# Side-chain substitutions in a minibinder against a periplasmic heavy metal sensor

A helical surface that mixes methionine, leucine and phenylalanine with histidine, lysine and arginine poses a chemical problem: a binder must cover the nonpolar groups without stranding the polar ones beside them. The target here, a periplasmic heavy metal sensor from Bacteroidota, presented such a site to a 63-residue helical minibinder. All structures and binding outcomes were computational predictions, and none was measured.

Target sequence: MKYLFIALIAVSSLTSVGQKHDKHDGKHTSEMHERLQTAHVGFITNELSLTEAEAQAFWPVYNAHKADKKALMGTHDMKSMHKNQQSMDKLSEKEALVLLEKMTAHRSAVTSLEQSYQSKYLAVLPANKVLMLHHAEMQFKQRVMERFKRGHEARTKKANHGKRSKDSRHPGMAREQ

Starting binder: MSKKEEMIEKLKEILELYKIGIFNYFEAQYLVDLIVKRVKKEYPDADVEEIAAKVRKEIDNSD

Predicted starting complex, target first:
């Protein structure tokens, strides 16, 4: 769809930073990254019907937003919470209280971040497209997660026979895939 | 590509989706655990631990 668009927006440093292809020296890993990035960009662009001008202003804000969300979720506190989720019955009262306070502080920080970026999005998009952005992100994430949750089974069904020879392997679903 | 290889490819895909910012830390780690559990169940002799450990480490160390 519009991966050239990402390259054009990143006059320089954003593309370099986002394209830090470290290690896995495989062309395959690079191609996978680009394919996934292109699919995501294309999905958002299509769902929001972004004009060229809107896209040029939107994507830098969106990329900054995703970077800040990733940094917030990747804090020591959040990684500690994941680790303790697997050993919750071993926490002392004091340790549990500390984690509860961290959970509350994290939720507050997330809310503040989202409010800040809502203002930034509204500076470059009409409000209805900002609403559509939230919906489109939820849909994209859900579709991608379902692919992994059902992964093997979904692929097997898609490759399965056409006992249903009506040209759709799943009458209601295959039309858009 | 074998079914085992396809599942290992999904581990790499989860990592890339995390790097792009589609999955957050919890979602990525959850999906890695899910795939590893399935590989171990369907292919008990599979050597998935090395790639899974590498993927988990990259998710842990990004940031």

Each step made several substitutions in the binder and was compared with the working design, the best obtained up to that point.

## 1. Glu13→Tyr + Ile20→His + Arg38→Asp

This step was predicted to impair binding. In helix 1, Tyr13 lost the glutamate's salt bridge to target Arg147, while His20 kept similar neighbors. In helix 2, Asp38 exchanged hydrogen bonds to the backbone of target Phe148 and Lys149 for one to His152, probably a poorer anchor. The starting binder remained the working design.

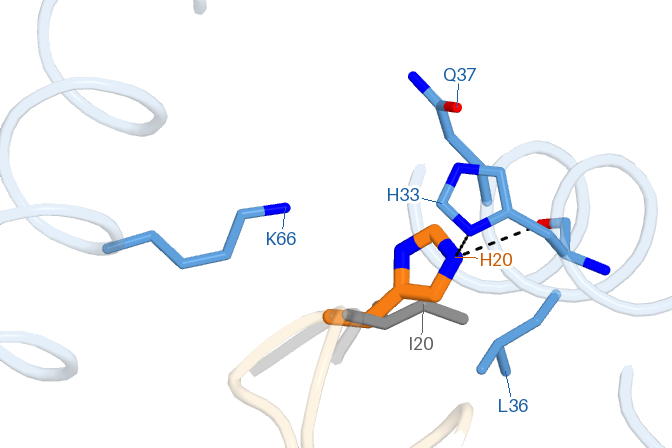
Ile20→His near target His33, Leu36, Gln37 and Lys66, with the old binder laid onto the new pose (old side chain gray, new orange, target residues blue). Here and below, any dashes link polar atoms that lie close in one sampled model; the text counts only contacts that most of the models share.

## 2. Glu16→Asn + Tyr25→Phe + Phe26→His + Leu31→Lys

Predicted binding was sharply reduced, and the variant, which could not be placed reliably, was discarded. Glu16 had hydrogen-bonded to target His33, and both aromatic residues had rested against target His82. Leu31 had covered target Met145 and Phe148, a nonpolar patch likely to suit lysine poorly.

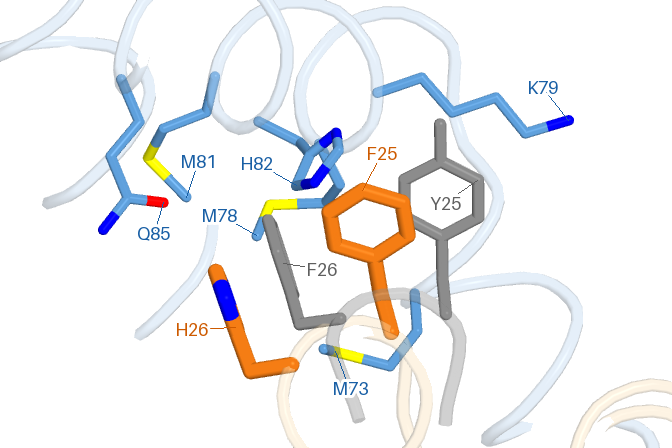
Tyr25→Phe + Phe26→His near target Met73, Met78, Lys79 and His82, with the variant laid onto the earlier pose.

## 3. Leu17→Met + Ile20→Gln + Glu27→Phe

The variant was predicted to bind more weakly and was not kept. Met17 lost target Phe148, and Gln20 gave up target Leu36 while forming hydrogen bonds to His33. Phe27 reached target Met145 but could not retain the salt bridge to Lys141. The new contacts apparently did not offset these losses.

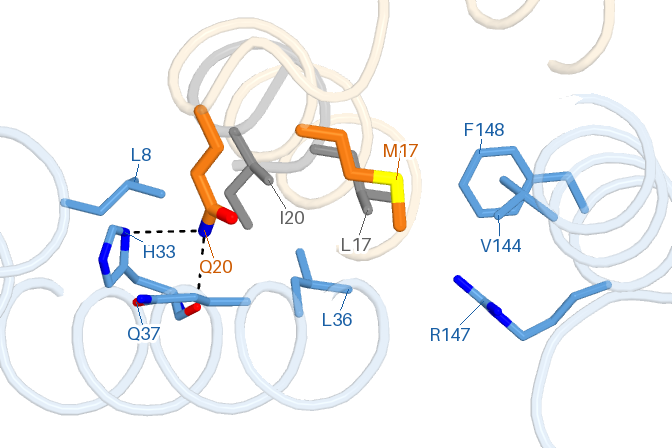
Ile20→Gln + Leu17→Met beside target His33, Leu36, Gln37, Val144 and Phe148.

## 4. Glu13→Gln + Ile35→Lys + Ile59→Val

These substitutions were predicted to destabilize the complex severely and were dropped. No dependable binding geometry emerged. Neutral glutamine could not reproduce the charge pairing of Glu13 with target Arg147. Both isoleucines had only grazed the target, so their replacement may instead have disturbed the binder's own fold.

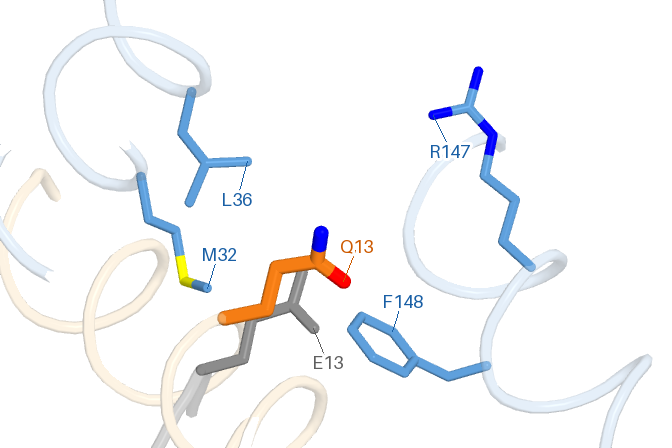
Glu13→Gln near target Met32, Leu36, Arg147 and Phe148.

## 5. Tyr25→Arg + Phe26→Leu + Arg38→Ile + Asp63→Glu

Predicted binding was reduced, leaving the starting binder in place. Arg25 lost target Lys79, and Leu26 lost target Met73 and Met78. Ile38, with no side-chain donor, could not hydrogen-bond to the target backbone as arginine had. The terminal Glu63 added only a glancing contact.

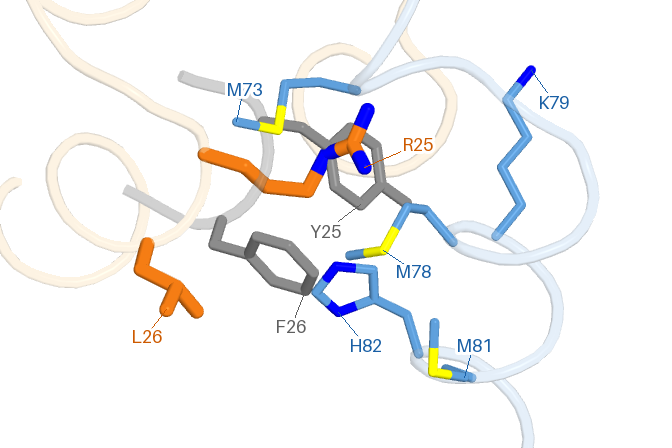
Tyr25→Arg + Phe26→Leu near target Met73, Met78, Lys79 and His82.

## 6. Glu9→Asp + Ile20→Leu + Phe23→Leu + Gln29→Tyr

This step was predicted to improve binding, and the variant became the working design. Asp9 kept the hydrogen bond to target His28, Leu20 remained against target His33, Leu36 and Gln37, and Tyr29 stayed beside target His82. In the loop, Leu23 made less contact than phenylalanine had.

The unchanged binder residue Tyr30 newly met target Met145 and Lys149. Helix 2 may therefore have settled more favorably, although the contacts did not clearly explain the gain.

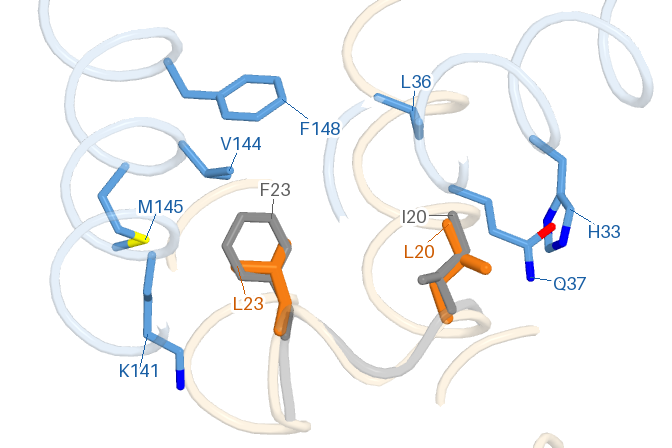
Ile20→Leu + Phe23→Leu beside target His33, Leu36, Gln37, Val144, Met145 and Phe148.

## 7. Leu17→Tyr + Phe26→Gly + Asp63→Asn

The variant was predicted to bind more tightly and replaced the working design. Leu17 had touched target Leu36 and Phe148, whereas Tyr17 also reached Phe140 and Val144. Its larger ring plausibly filled this hydrophobic patch more completely.

Asn63 gained a backbone-mediated hydrogen bond with target Lys70. Gly26 abandoned target Met73 and His82, suggesting that those contacts were dispensable here. No substitution's share of the gain was isolated.

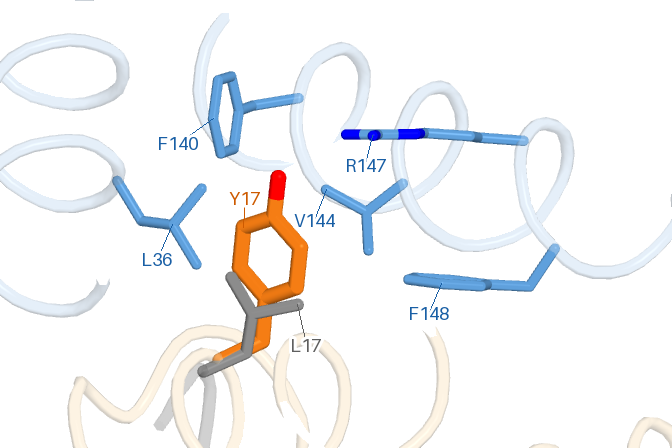
Leu17→Tyr among target Leu36, Phe140, Val144 and Phe148.

## 8. Glu13→Leu + Ile14→Trp + Tyr17→Glu + Arg38→Lys

A large loss of binding was predicted, with no credible placement on the target, and the step 7 design was retained. All four original residues had contacted target Phe148. Glu17 would have brought a carboxylate into that nonpolar patch, while Leu13 removed the partner of target Arg147. Trp14 may have been too bulky, and Lys38 offered fewer hydrogen-bond donors than arginine.

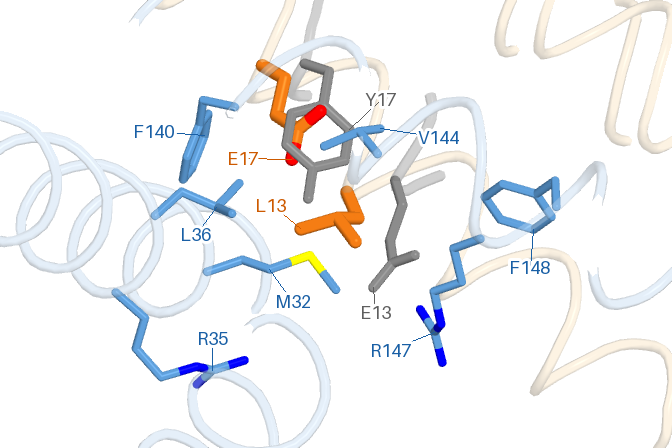
Glu13→Leu + Tyr17→Glu near target Met32, Leu36, Phe140, Val144, Arg147 and Phe148.

## 9. Tyr17→Lys + Glu27→Tyr + Tyr29→Asn + Ile35→Val

Predicted binding fell steeply, the docking geometry was uncertain, and the variant was rejected. A positive charge at position 17 probably suited the hydrophobic patch no better than a negative one. Tyr27 also removed the charge that had paired with target Lys141. Positions 29 and 35 had been marginal to the interface.

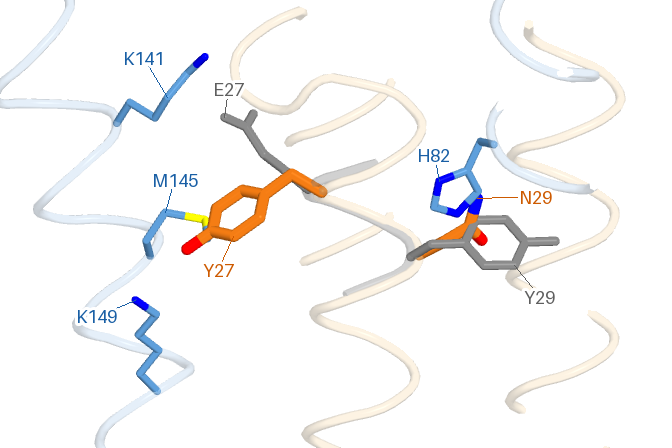
Glu27→Tyr + Tyr29→Asn near target His82, Lys141, Met145 and Lys149, with the variant laid onto the earlier pose.

## 10. Glu13→Asp + Leu20→Tyr + Leu31→Val

The combination was predicted to impair binding strongly and was set aside. Asp13 kept the negative charge but lost target Arg147 and Phe148, suggesting that length also mattered. Tyr20 added a hydrogen bond to target His40, and Val31 kept its neighbors. However, the binder shifted, separating Tyr17 from target Phe140 and breaking the hydrogen bond from Glu16 to target His33.

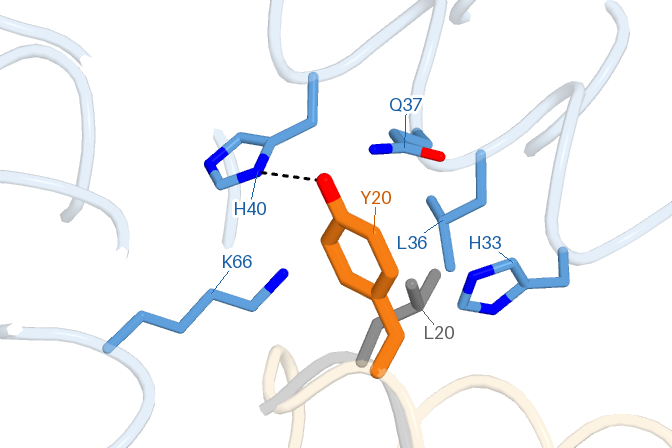
Leu20→Tyr beside target His33, Leu36, Gln37, His40 and Lys66.

## 11. Ile8→Thr + Glu16→Gln + Ser62→Glu

Weaker binding was predicted, so the working design stood. Thr8, like the isoleucine, made no lasting target contact, and Gln16 preserved the hydrogen bond to target His33. The binder nevertheless moved, bringing Glu62 against target Thr29 and losing contacts with His82 and Lys79. The local changes did not explain this movement.

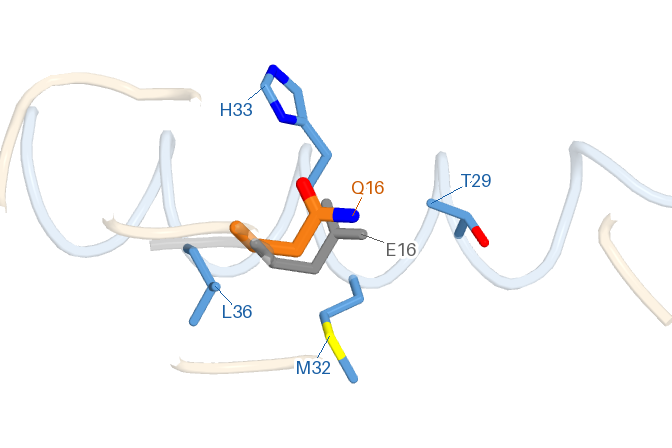
Glu16→Gln near target Thr29, Met32, His33 and Leu36, with the old binder laid onto the new pose.

## 12. Glu13→Trp + Ile14→Val + Asn63→Ala

This variant was predicted to destabilize the complex and was not adopted. Trp13 covered target Met32, Leu36 and Phe148 but forfeited the Arg147 salt bridge, and added nonpolar contact seemed a poor exchange. Val14 still met target Phe148. Ala63 lost the hydrogen bond with target Lys70, and Tyr17 slipped away from target Phe140.

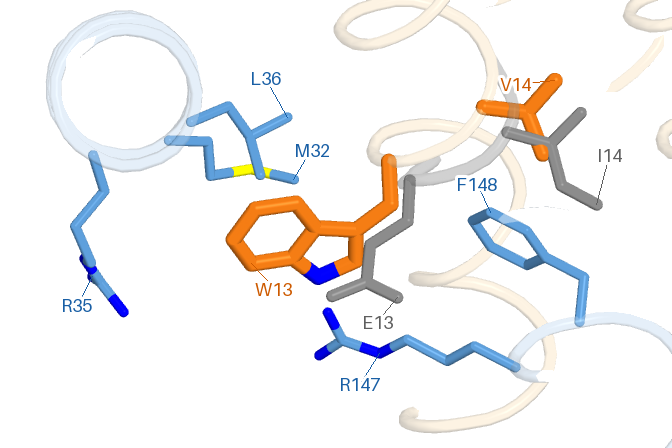
Glu13→Trp + Ile14→Val near target Met32, Leu36, Arg147 and Phe148.

## 13. Leu20→Glu + Ile22→Leu + Tyr29→His + Asp60→Glu

Predicted binding was greatly reduced, and the substitutions were discarded. Glu20 gained a salt bridge to target Lys66 and a hydrogen bond to His33 but left Leu36, perhaps stripping cover from the hydrophobic patch. Leu22 and His29 kept their predecessors' neighbors. In helix 3, Glu60 lost the salt bridge to target Lys83, and elsewhere Tyr17 again lost target Phe140.

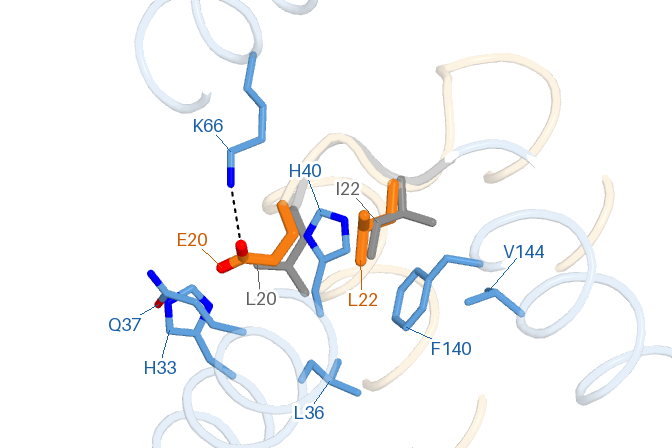
Leu20→Glu + Ile22→Leu near target His33, Leu36, Gln37, His40, Lys66 and Phe140.

## 14. Glu16→Arg + Leu20→Gln + Glu42→Val

The variant was predicted to bind much more weakly and went no further. Arg16 lost target Met32 and the hydrogen bond to His33. Gln20 hydrogen-bonded to the backbone of that histidine and still touched Leu36, but its amide may have been costly to bury. Position 42 lay outside the interface.

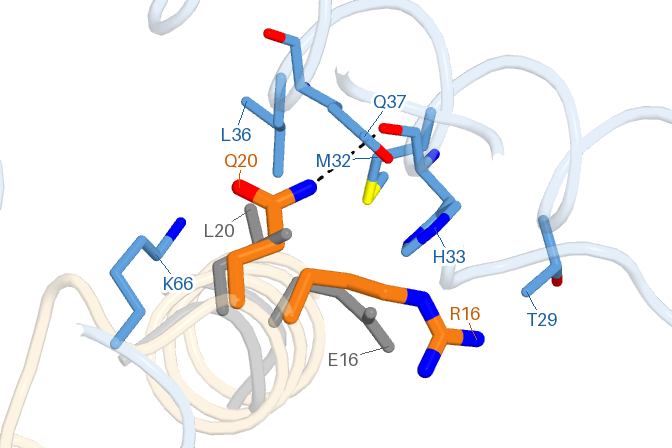
Leu20→Gln + Glu16→Arg near target Met32, His33, Leu36, Gln37 and Lys66.

## 15. Leu31→Val + Leu34→Tyr + Ile35→Tyr

These helix 2 substitutions were predicted to impair binding severely and were rejected. Val31 still met target Met145 and Phe148, Tyr34 still met Lys149, and Tyr35 only brushed Phe148. Elsewhere, Tyr17 lost target Phe140 and Glu27 lost target Met145. Altered packing between the binder's helices was a possible cause, but the contacts did not account for so large an effect.

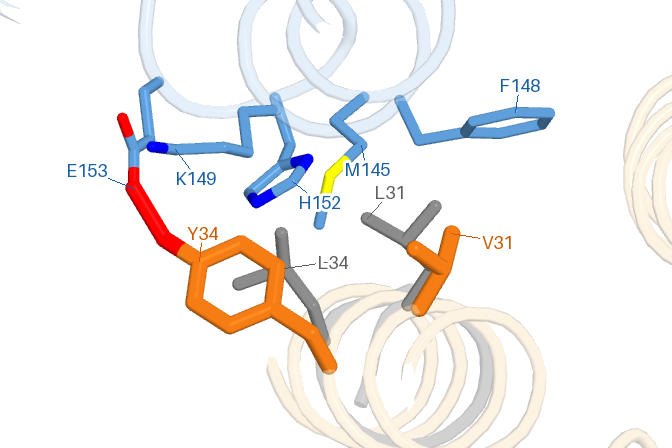
Leu31→Val + Leu34→Tyr near target Met145, Phe148 and Lys149.

## 16. Lys10→Phe + Lys12→Leu + Tyr17→Asp + Leu20→Asn

Predicted binding dropped markedly, and the variant was not carried forward. Phe10 kept target Phe148 and added Gly151, while Leu12 stayed against target Met32. The short, polar Asp17 and Asn20 barely reached the target, probably leaving the patch around Leu36 poorly covered.

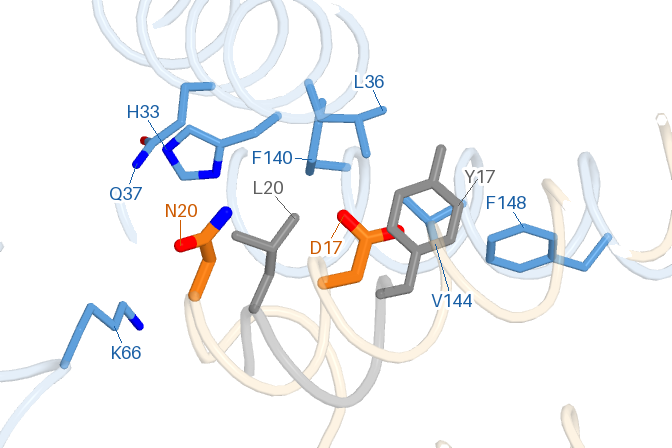
Tyr17→Asp + Leu20→Asn near target Leu36, Gln37, Lys66, Phe140, Val144 and Phe148.

## Final design and site preferences

The step 7 design was the best overall. It carried Glu9→Asp + Leu17→Tyr + Ile20→Leu + Phe23→Leu + Phe26→Gly + Gln29→Tyr + Asp63→Asn and was predicted to bind far more tightly than the starting binder, with a confidently modelled interface.

Final binder: MSKKEEMIDKLKEILEYYKLGILNYGEAYYLVDLIVKRVKKEYPDADVEEIAAKVRKEIDNSN

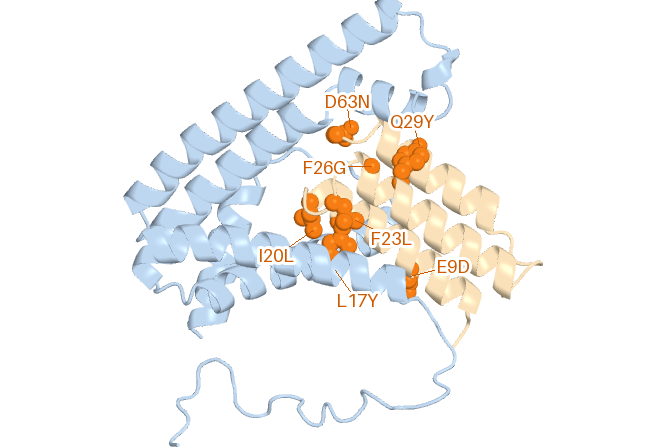
The final complex, with the target pale blue, the binder pale orange and side chains that differ from the start as orange spheres.

Because substitutions were always combined, individual preferences remained inferences. The predictions favored a nonpolar center: an aromatic ring at binder position 17 spanning target Leu36, Phe140, Val144 and Phe148, with aliphatic side chains at positions 14, 20, 22, 23 and 31 around it. Position 26 tolerated losing its side chain altogether.

Around that center, they favored polar partners with the appropriate charge and reach: Glu13 for target Arg147, Glu16 for His33, Glu27 for Lys141, Asp60 for Lys83, and Arg38 for the backbone of Phe148 and Lys149. They disfavored charged side chains at position 17, polar ones at position 20, and any tested replacement of Glu13, Glu27 or Arg38, even when the variant gained new contacts.